User: The target is a thioesterase-like protein from bacteria.
Target sequence: MSAGIAAPFDAYRDRVRAEWIDHNGHMNMGYYLVVFDWATDEFWRWIGLDDAHRRARRVTTFCLEAHVTYHREVREGDPLRFRTRLLAHDEKRVHFFHEMVHAEQAYLAATNEVLSLHVSQETRRGAPMAPEVLARLARIQAAHDALPRPAQVGRTMGLGAGPTTR
Starting antibody, heavy and light variable domains, each numbered sequentially from its first residue: VH: EVQLQESGPSLVKPSQTLSLTCSVTGDSITRNFWNWIRKFPGNKLEYMGYISYNGKTNYNPSLKSRISITRDTSKNQYYLQLNSVTTEDTATYYCARQNFRPMFDYWGQGTTLTVSS VL: DVLMTQTPLSLPVSLGDQASISCRSSQSYSESAARKHLEWYLQKPGQSPKLLIYKASSLFSGVPDRFSGSGSGTDFTLKISRVEAEDLGVYYCFQSYSRSYTFGAGTKLELK

Predicted starting complex, target first:
């Protein structure tokens, strides 16, 4: 009853599986997204948007936008730890950020910034989240607003315009 | 639609090699993962192994010394060999597709193989 | 080597009953990773196994919503809210978290 809000959320753990590995022994770029989607599933569960809730209320979530950055490779059997922070939300949308971390060596492997929309399955249009979910998001937002903003958030891709380009 | 069909002998003698073929239509074996699973008398299921879209294999450790899974991409077929069989290898053998998410979404009908002298 | 223990091994029901099948693994996992690598299959008489549930609680395409899955860590449950004749057969849980992928022994759902 008096448990604090995890800041960031960090309950998802896994290991790099043989199926995720390319011929070079490194994790396939596409499987990063699969595993980040599993981290998103755990985040939804944590905020109250689990499969039981979705079935009972006939709602779902759509990913509107996802941005992935790749920092260091991981190999088969490597232990993974995921950290997730809520960046912003409104009544229908959730903006959040995942970090994939090598759980033993503590290095950042990849990040995933996501914007999602809460949707009614009946109308197939954006719909407000349930009041209990919104109340929990407000508590989480307050706790996560104290965290440092990740450097990867809001960055655009490019070759960079260094000081030498005038 | 994806379909898998097992074929091969129904009877093999002890100490011989069991050989089965899975013929795949509706998908290319250069995609996804291609598995063998068997069901013993008494309804116990055992996972045997796969060959992946790029030809890499992964085997159940309990079978590793006896099992080989291979493929022929030009025929869109993959194969099971199990060496040195005993009567304990009597089972119904299934081929199954494992899609990008690790789940068996399409199965063959199964073929029953008896090991008996 | 992970042992998946299903209970009950036989579950007699009347049509319209609620049914519940338990699957317990012999090893502790990461609670969240175990959910990602747990599935339920149904083998009806004379048919091949078919996928019902993946990631412990996600219904596969075409599976009726009277089926549900739950659980984490070592304890998982499949429920049927109202059993229909087409639901009869043998139910298997399957784990792929460990290197030794294993099925439970099966639960036969059958009419009383």
């Amino acid at each position: 009853m008096s448990a604090g809000i995890a800041a960031p959320f960090d309950a998802y753990r896994d290991r790099v599986r043989a199926e995720w590995i390319d011929h070079n022994g490194h994790m396939n770029m596409g499987y990063y997204l699969v595993v980040f989607d599993w981290a998103t599933d755990e985040f939804w569960r944590w905020i109250g948007l689990d499969d039981a809730h979705r079935r009972a209320r006939r709602v779902t979530t759509f990913c509107l936008e996802a941005h992935v950055t790749y920092h260091r490779e991981v190999r088969e059997g490597d232990p993974l730890r995921f950290r997730t922070r809520l960046l912003a939300h409104d009544e229908k949308r959730v903006h959040f950020f995942h970090e994939m971390v090598h759980a033993e060596q503590a290095y950042l492997a990849a990040t995933n910034e996501v914007l999602s929309l809460h949707v009614s399955q009946e109308t197939r249009r954006g719909a407000p989240m349930a009041p209990e979910v919104l109340a929990r998001l407000a508590r989480i937002q307050a706790a996560h607003d104290a965290l440092p903003r990740p450097a990867q958030v809001g960055r655009t891709m490019g070759l960079g315009a260094g000081p030498t380009t005038r | 639609e994806v379909q898998l069909q097992e074929s091969g002998p129904s009877l093999v003698k002890p100490s011989q090699t069991l050989s089965l073929t899975c013929s795949v239509t509706g998908d290319s074996i250069t995609r996804n993962f291609w598995n063998w699973i068997r069901k013993f008398p008494g309804n116990k299921l055992e996972y045997m192994g796969y060959i992946s879209y790029n030809g890499k294999t992964n085997y159940n450790p309990s079978l590793k010394s006896r099992i080989s899974i291979t493929r022929d991409t030009s025929k869109n077929q993959y194969y099971l060999q199990l060496n040195s069989v005993t009567t304990e290898d009597t089972a119904t053998y299934y081929c199954a597709r494992q899609n990008f998410r690790p789940m068996f979404d399409y199965w063959g009908q199964g073929t029953t193989l008896t090991v008996s002298s | 080597d992970v042992l998946m223990t299903q209970t009950p091994l036989s579950l007699p029901v009347s049509l319209g009953d609620q049914a519940s099948i338990s699957c317990r693994s012999s090893q502790s996992y990461s609670e969240s990773a175990a959910r990602k690598h747990l599935e339920w299959y149904l083998q009806k008489p004379g048919q091949s196994p078919k996928l019902l549930i993946y990631k412990a609680s996600s219904l596969f395409s075409g599976v009726p919503d009277r089926f549900s899955g739950s659980g984490s860590g070592t304890d998982f449950t499949l429920k049927i809210s109202r059993v229909e004749a087409e639901d009869l057969g043998v139910y298997y849980c399957f784990q792929s978290y460990s290197r030794s992928y294993t099925f439970g022994a099966g639960t036969k759902l059958e009419l009383k």
Both the structures and the verdicts on binding here come from computation, and no experiment stands behind them. Round one is heavy Q98->W, in CDR-H3. What happens to affinity for the target when that swap is introduced?

Model: In the starting design, heavy Q98 only grazes the target's E19. Predicted affinity rises with the swap. W98 now rests firmly against E19, and heavy Y50 nearby gains a hydrogen bond to the same residue. A likely reason is size: the broad indole covers surface that glutamine leaves mostly open. The working design now carries W98.

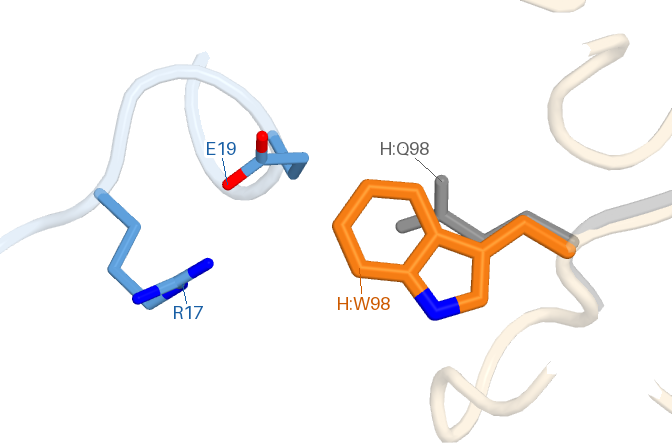
Heavy Q98->W, with the old side chain in gray, the new one in orange and the target's R17 and E19 in blue. Dashes in these pictures mark polar contacts in a single prediction; the text counts only contacts that most of the models share.

User: Round two is light K36->N, in CDR-L1. Does it weaken or strengthen the association with the target?

Model: K36 is a busy residue. It lies against the target's Y12, W38 and E42, its side chain hydrogen-bonds to the backbone of W38, and it forms salt bridges with D41 and E42. The swap is predicted to weaken the association. N36 keeps only the contact with W38. Two light-chain hydrogen bonds also disappear, from S32 to the backbone of A11 and from S58 to D51, while small gains appear at H23 and R17. The probable cause is that asparagine is shorter and uncharged, so it cannot replace lysine between two acids. K36 stays.

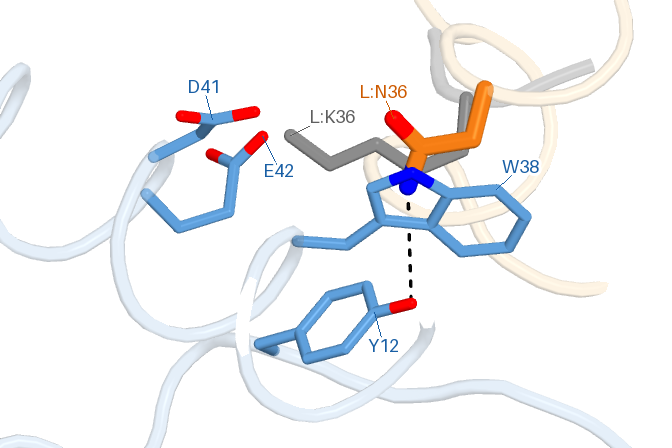
Light K36->N beside the target's Y12, W38, D41 and E42.

User: Round three is the neighbouring position, light R35->D. Would this variant outcompete the working design for the target?

Model: R35 pairs with the target's E42 in a salt bridge and lies along R45, even though R45 carries the same charge. Plausibly the variant would lose, according to the predictions. D35 reverses the pattern: it forms a salt bridge with R45 but now sits near E42, acid facing acid. Light K36 also loses its hydrogen bond to the backbone of W38 and its salt bridge with D41, and S58 loses its bond to D51. The new ion pair apparently doesn't repay what the charge reversal disturbs. The working design is unchanged.

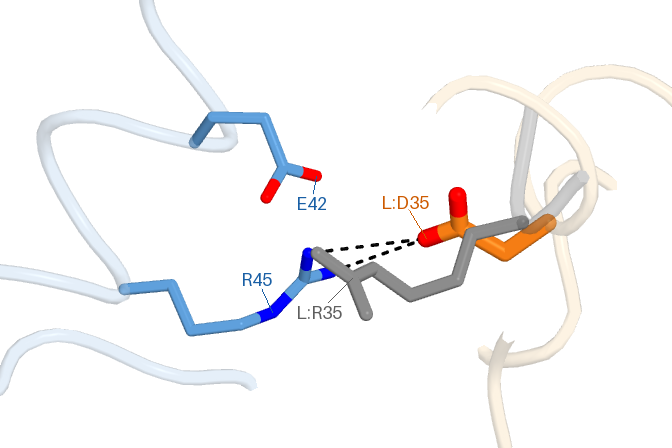
Light R35->D between the target's E42 and R45.

User: Round four is light Y101->I, in CDR-L3. Does it improve complementarity at the interface?

Model: Y101 hydrogen-bonds to both R17 and E19 of the target and also lies against E19. No, binding is predicted to worsen. I101 scarcely reaches E19 and makes neither hydrogen bond. Heavy Y50 loses its own bond to E19 as well, although the backbone of light Y97 picks up one to R17. Isoleucine is greasy but has no polar group, which probably matters beside two charged residues. Y101 is kept.

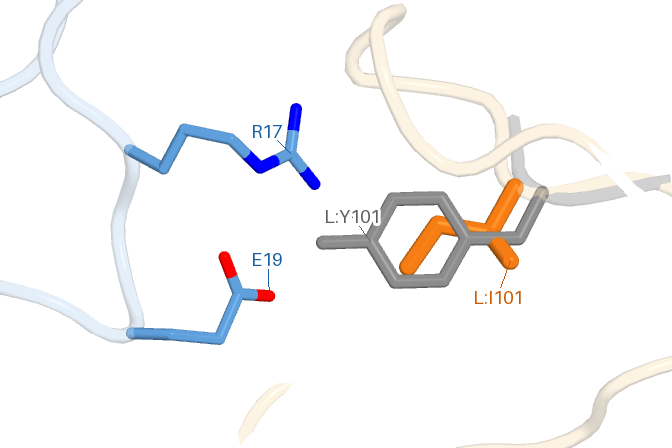
Light Y101->I near the target's R17 and E19.

User: Round five is light S30->D, in CDR-L1. Could you give me a verdict: a help, a hindrance, or neither?

Model: S30 rests against the target's R13 in the working design. Neither, really, is the modelled verdict; the two designs come out about level. D30 sits against R13 much as serine does, and no salt bridge forms, despite the opposite charges. Elsewhere, heavy K56 loses a hydrogen bond to the backbone of A18. An acid near an arginine might look promising, but with the contact essentially unchanged, a level result is no surprise. The swap is not carried forward.

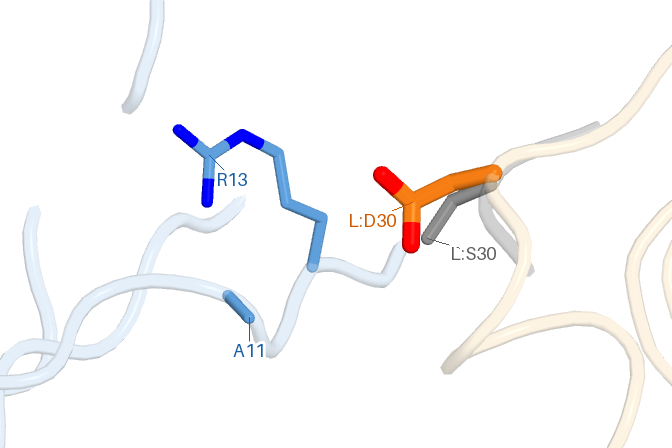
Light S30->D near the target's A11 and R13.

User: Round six returns to light R35, this time R35->N. What is the expected outcome relative to the working design?

Model: The starting point is as before: R35 bridges to the target's E42 and lies along R45. The variant is likely impaired. N35 merely brushes E42 and R45, and S58 again loses its hydrogen bond to D51. Asparagine brings no opposing charge of the kind aspartate did, yet it is still predicted to bind less well. That suggests the position benefits from arginine's own length and positive charge, beyond simply avoiding an acid. R35 remains.

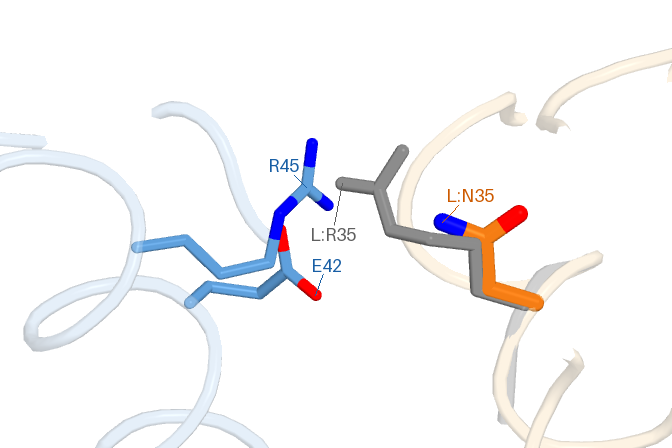
Light R35->N beside the target's E42 and R45.

User: Round seven is light S57->R, in CDR-L2. What happens to affinity when it is introduced?

Model: S57 makes a hydrogen bond to the target's D51. Predicted affinity falls, and by a large margin. R57 doesn't pair with D51 at all. It ends up close to R45, positive against positive, while light R35 loses its packing on R45 and S58 loses its bond to D51. The likeliest explanation is that a bulky cation is badly placed beside R45. The working design keeps its serine.

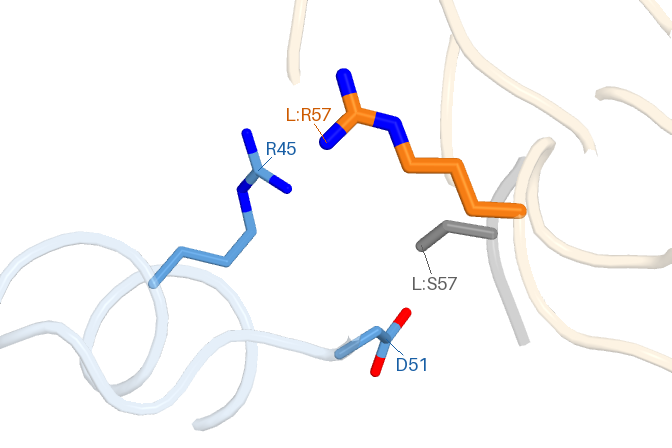
Light S57->R near the target's R45 and D51.

User: Round eight is heavy Y50->A, in CDR-H2. Does the variant weaken or strengthen the association?

Model: Y50 lies against the target's E19 and hydrogen-bonds to it. The association is predicted to weaken. A50 has no steady contact with the target, and nothing else in the interface changes notably. That makes this a fairly clean test: the loss probably reflects the missing ring and hydroxyl of tyrosine. Y50 stays in place.

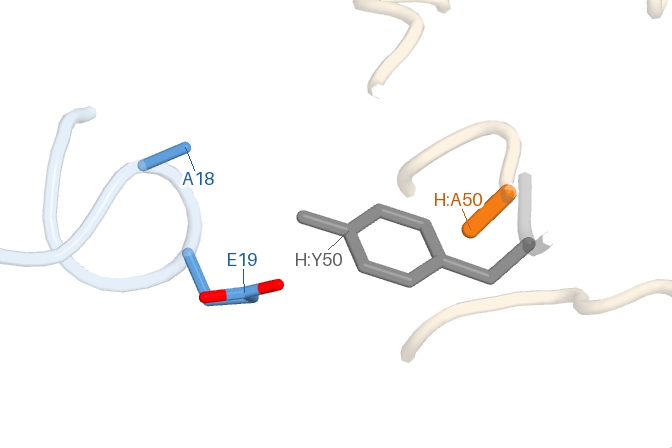
Heavy Y50->A near the target's A18 and E19.

User: Round nine is light S58->G, next to S57. Would it outcompete the working design?

Model: S58 contributes a hydrogen bond to the target's D51. Plausibly not; the two look evenly matched in the predictions. G58 has no side chain to make that bond and only skims D51, and heavy K56 also drops its bond to the backbone of A18. The hydrogen bond from S58 therefore seems to be worth little by itself, perhaps because S57 still holds D51. It is a useful check on the earlier rounds in which the S58 bond vanished alongside larger changes. The serine is retained.

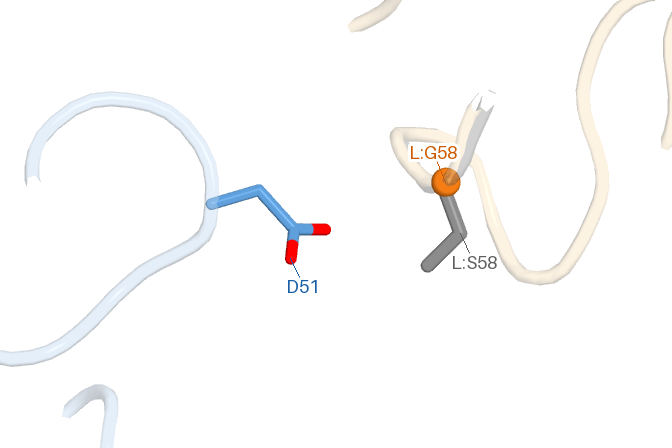
Light S58->G beside the target's D51.

User: Round ten goes back to heavy Y50 with Y50->H. Does this one improve complementarity?

Model: Y50 still has its packing and its hydrogen bond on the target's E19. No, binding is predicted to worsen. H50 is aromatic and polar, but it hardly meets E19 and makes no hydrogen bond there. The K56 bond to the backbone of A18 goes too, while the backbone of light Y97 gains one to R17. Histidine's smaller side chain probably falls short where tyrosine reaches. Y50 remains in the working design.

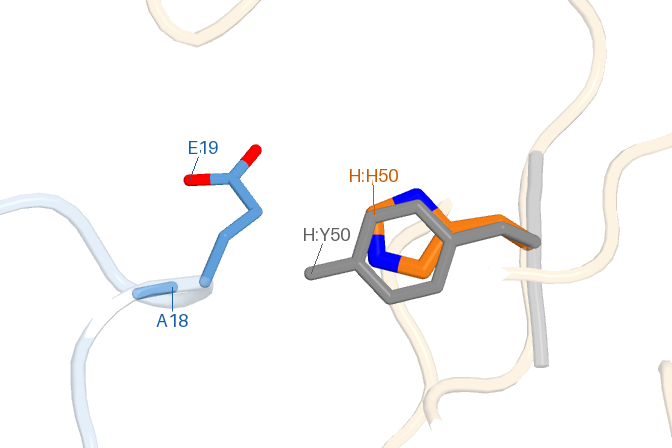
Heavy Y50->H near the target's A18 and E19.

User: Round eleven is heavy F33->R, in CDR-H1. A help, a hindrance, or neither?

Model: F33 packs against the target's E19 and Y31. A hindrance, and a severe one by prediction. R33 does form a salt bridge with E19 while still packing on it, but its contact with Y31 is gone. Heavy Y50 loses both its hydrogen bond and its packing on E19, and light Y101 loses its bond to R17. One new ion pair seems a poor trade for an aromatic contact and the disrupted neighbours. F33 is kept.

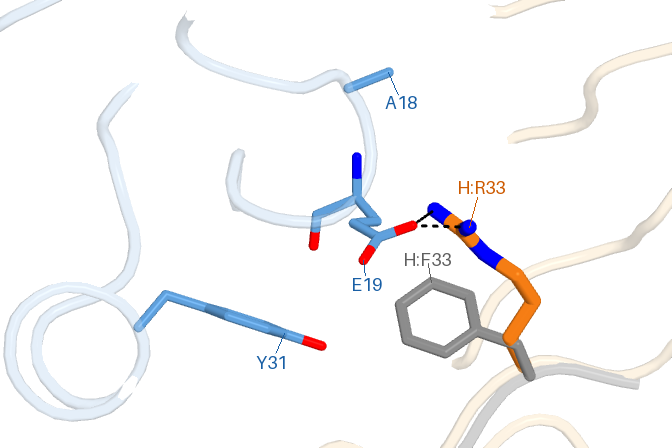
Heavy F33->R near the target's A18, E19 and Y31.

User: Round twelve is heavy P102->M, in CDR-H3. How is it expected to bind relative to the working design?

Model: P102 makes no steady contact with the target in the working design. The variant is likely improved. M102 reaches R17, E19 and W20 and packs on all three, at the cost of the K56 bond to the backbone of A18. The gain plausibly comes from a longer, nonpolar side chain filling space that proline leaves unused. The working design now carries both W98 and M102.

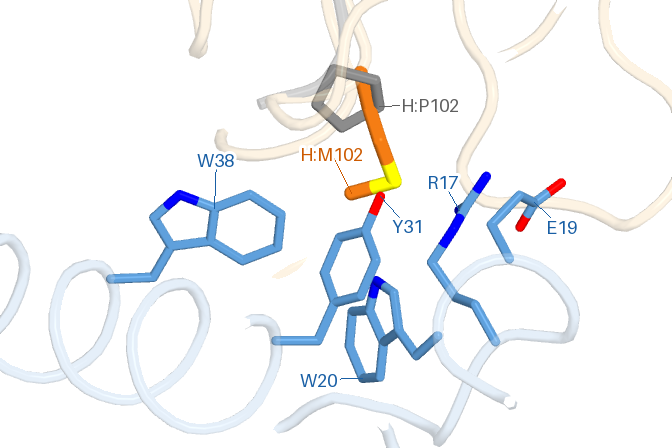
Heavy P102->M among the target's R17, E19, W20, Y31 and W38.

User: Round thirteen is heavy N54->A, in CDR-H2. What happens to affinity?

Model: N54 has only glancing contact with the target's I21, D22 and H23. Predicted affinity holds steady. A54 makes no steady contact, and little was there to lose, which probably explains the result. The working design keeps N54.

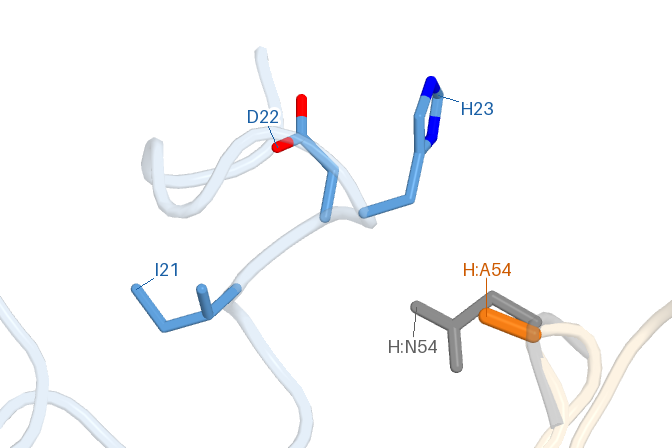
Heavy N54->A near the target's I21, D22 and H23.

User: Round fourteen is light H37->Y, in CDR-L1. Does it weaken or strengthen the association?

Model: H37 hydrogen-bonds to the target's D14 and packs on R17 and W38. The swap is predicted to strengthen the association. Y37 keeps all of those contacts and adds packing on D14, while the backbone of light Y97 gains a hydrogen bond to R17. The larger aromatic ring likely covers more of this patch without giving up the polar contact. Y37 joins W98 and M102 in the working design.

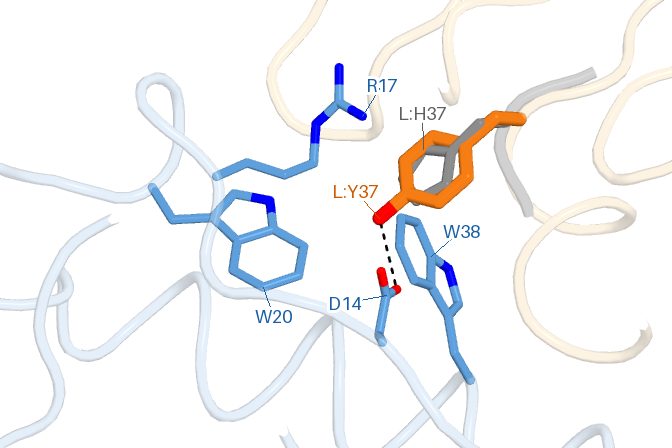
Light H37->Y among the target's D14, R17, W20 and W38.

User: Round fifteen stays there with light Y37->D. Would that variant outcompete the working design?

Model: Y37 now packs on the target's D14, R17 and W38 and hydrogen-bonds to D14. Plausibly the variant would lose, on the modelled evidence. D37 gains a salt bridge with R17 but sits close to D14, another acid, and its packing is gone. Light K36 shifts its pairing: it gains a salt bridge with D14 but loses the one with D41, along with its bond to the backbone of W38 and its packing on E42. The likely problem is that a small acid gives up the ring's broad contact and crowds D14 with like charge. Y37 stays.

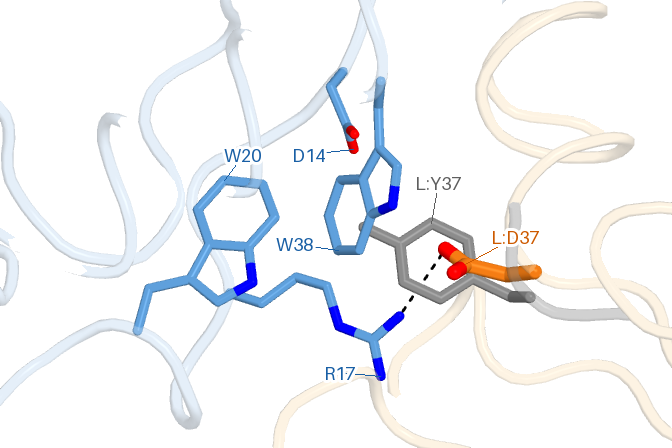
Light Y37->D among the target's D14, R17, W20 and W38.

User: Round sixteen is light A33->P, also in CDR-L1. Does it improve complementarity?

Model: A33 packs on the target's D14. No, binding is predicted to be unchanged. P33 packs on R13 instead. Light S30 and S32 lose their hydrogen bonds to the backbone of R13, while heavy F33 gains packing on Y31 and heavy R101 on V34. These gains and losses may offset one another, though the contacts alone can't prove it. A33 is retained.

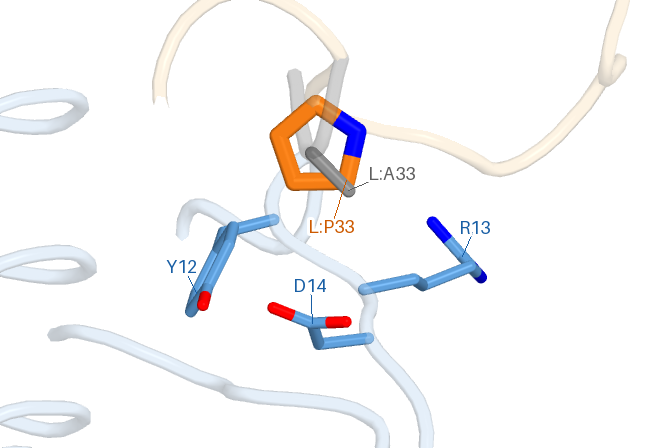
Light A33->P near the target's Y12, R13 and D14.

User: Round seventeen is light S57->T. A help, a hindrance, or neither?

Model: S57 hydrogen-bonds to the target's D51 and packs on it, and its own backbone bonds to R55. Neither, really, by prediction. T57 keeps both contacts with D51 and loses only the backbone bond to R55. Threonine is only slightly larger and retains a hydroxyl, which probably explains why it is tolerated where arginine is not. The working design keeps S57.

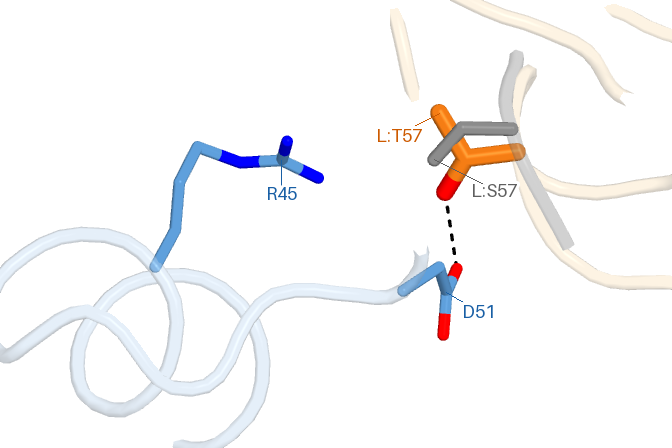
Light S57->T near the target's R45 and D51.

User: Which design stands as the overall best, and how does it compare with the start?

Model: It is the working design with three swaps: heavy Q98->W, heavy P102->M and light H37->Y. Together they are predicted to bind far better than the starting antibody.
Final antibody, heavy and light variable domains: VH: EVQLQESGPSLVKPSQTLSLTCSVTGDSITRNFWNWIRKFPGNKLEYMGYISYNGKTNYNPSLKSRISITRDTSKNQYYLQLNSVTTEDTATYYCARWNFRMMFDYWGQGTTLTVSS VL: DVLMTQTPLSLPVSLGDQASISCRSSQSYSESAARKYLEWYLQKPGQSPKLLIYKASSLFSGVPDRFSGSGSGTDFTLKISRVEAEDLGVYYCFQSYSRSYTFGAGTKLELK

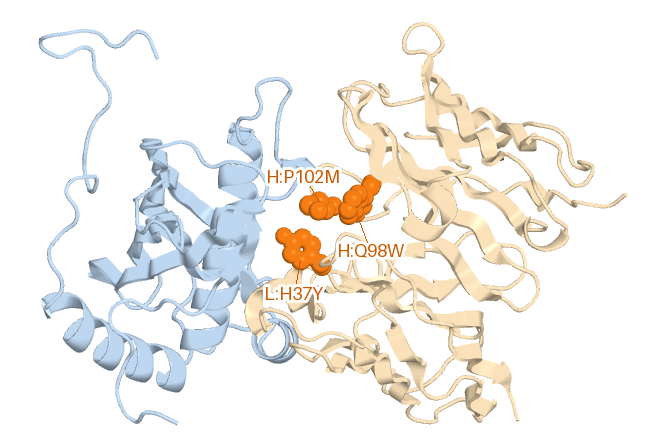
The whole final complex, with the target in pale blue, the antibody in pale orange and the side chains that differ from the start as orange spheres.

User: So what does this target want from a binder?

Model: Around the target's E19 and R17, the predictions favor large side chains that fit closely. Heavy W98 and M102 add nonpolar bulk there. Heavy Y50 and light Y101 pair a ring with hydrogen bonding, and every replacement tried at either position is predicted to bind less well. Heavy F33 also looks best left aromatic, although arginine is the only alternative tested.

Light position 37 favors tyrosine, which packs on D14, R17 and W38 while bonding to D14; histidine ranks below it, and aspartate is predicted to be worse than tyrosine.

On the acidic side of the site, the predictions favor long, positively charged side chains. Light K36 serves D41 and E42, and light R35 serves E42. Neutral asparagine does worse at both positions, as does aspartate at 35. Beside D51, light position 57 wants something small with a hydroxyl: serine and threonine look equivalent, while arginine, drawn near R45, is a large predicted setback.

Light S30, A33 and S58 and heavy N54 each tolerate the one swap tried, so they offer room for change but little evidence of gain. Heavy F100 and R101 and light S32 and K55 also touch the target in the final model, but no swap tests them.

The main thing to avoid is chasing a single salt bridge at the expense of an established contact. Light R35->D, heavy F33->R and light Y37->D all gain an ion pair, and all are predicted to bind less well.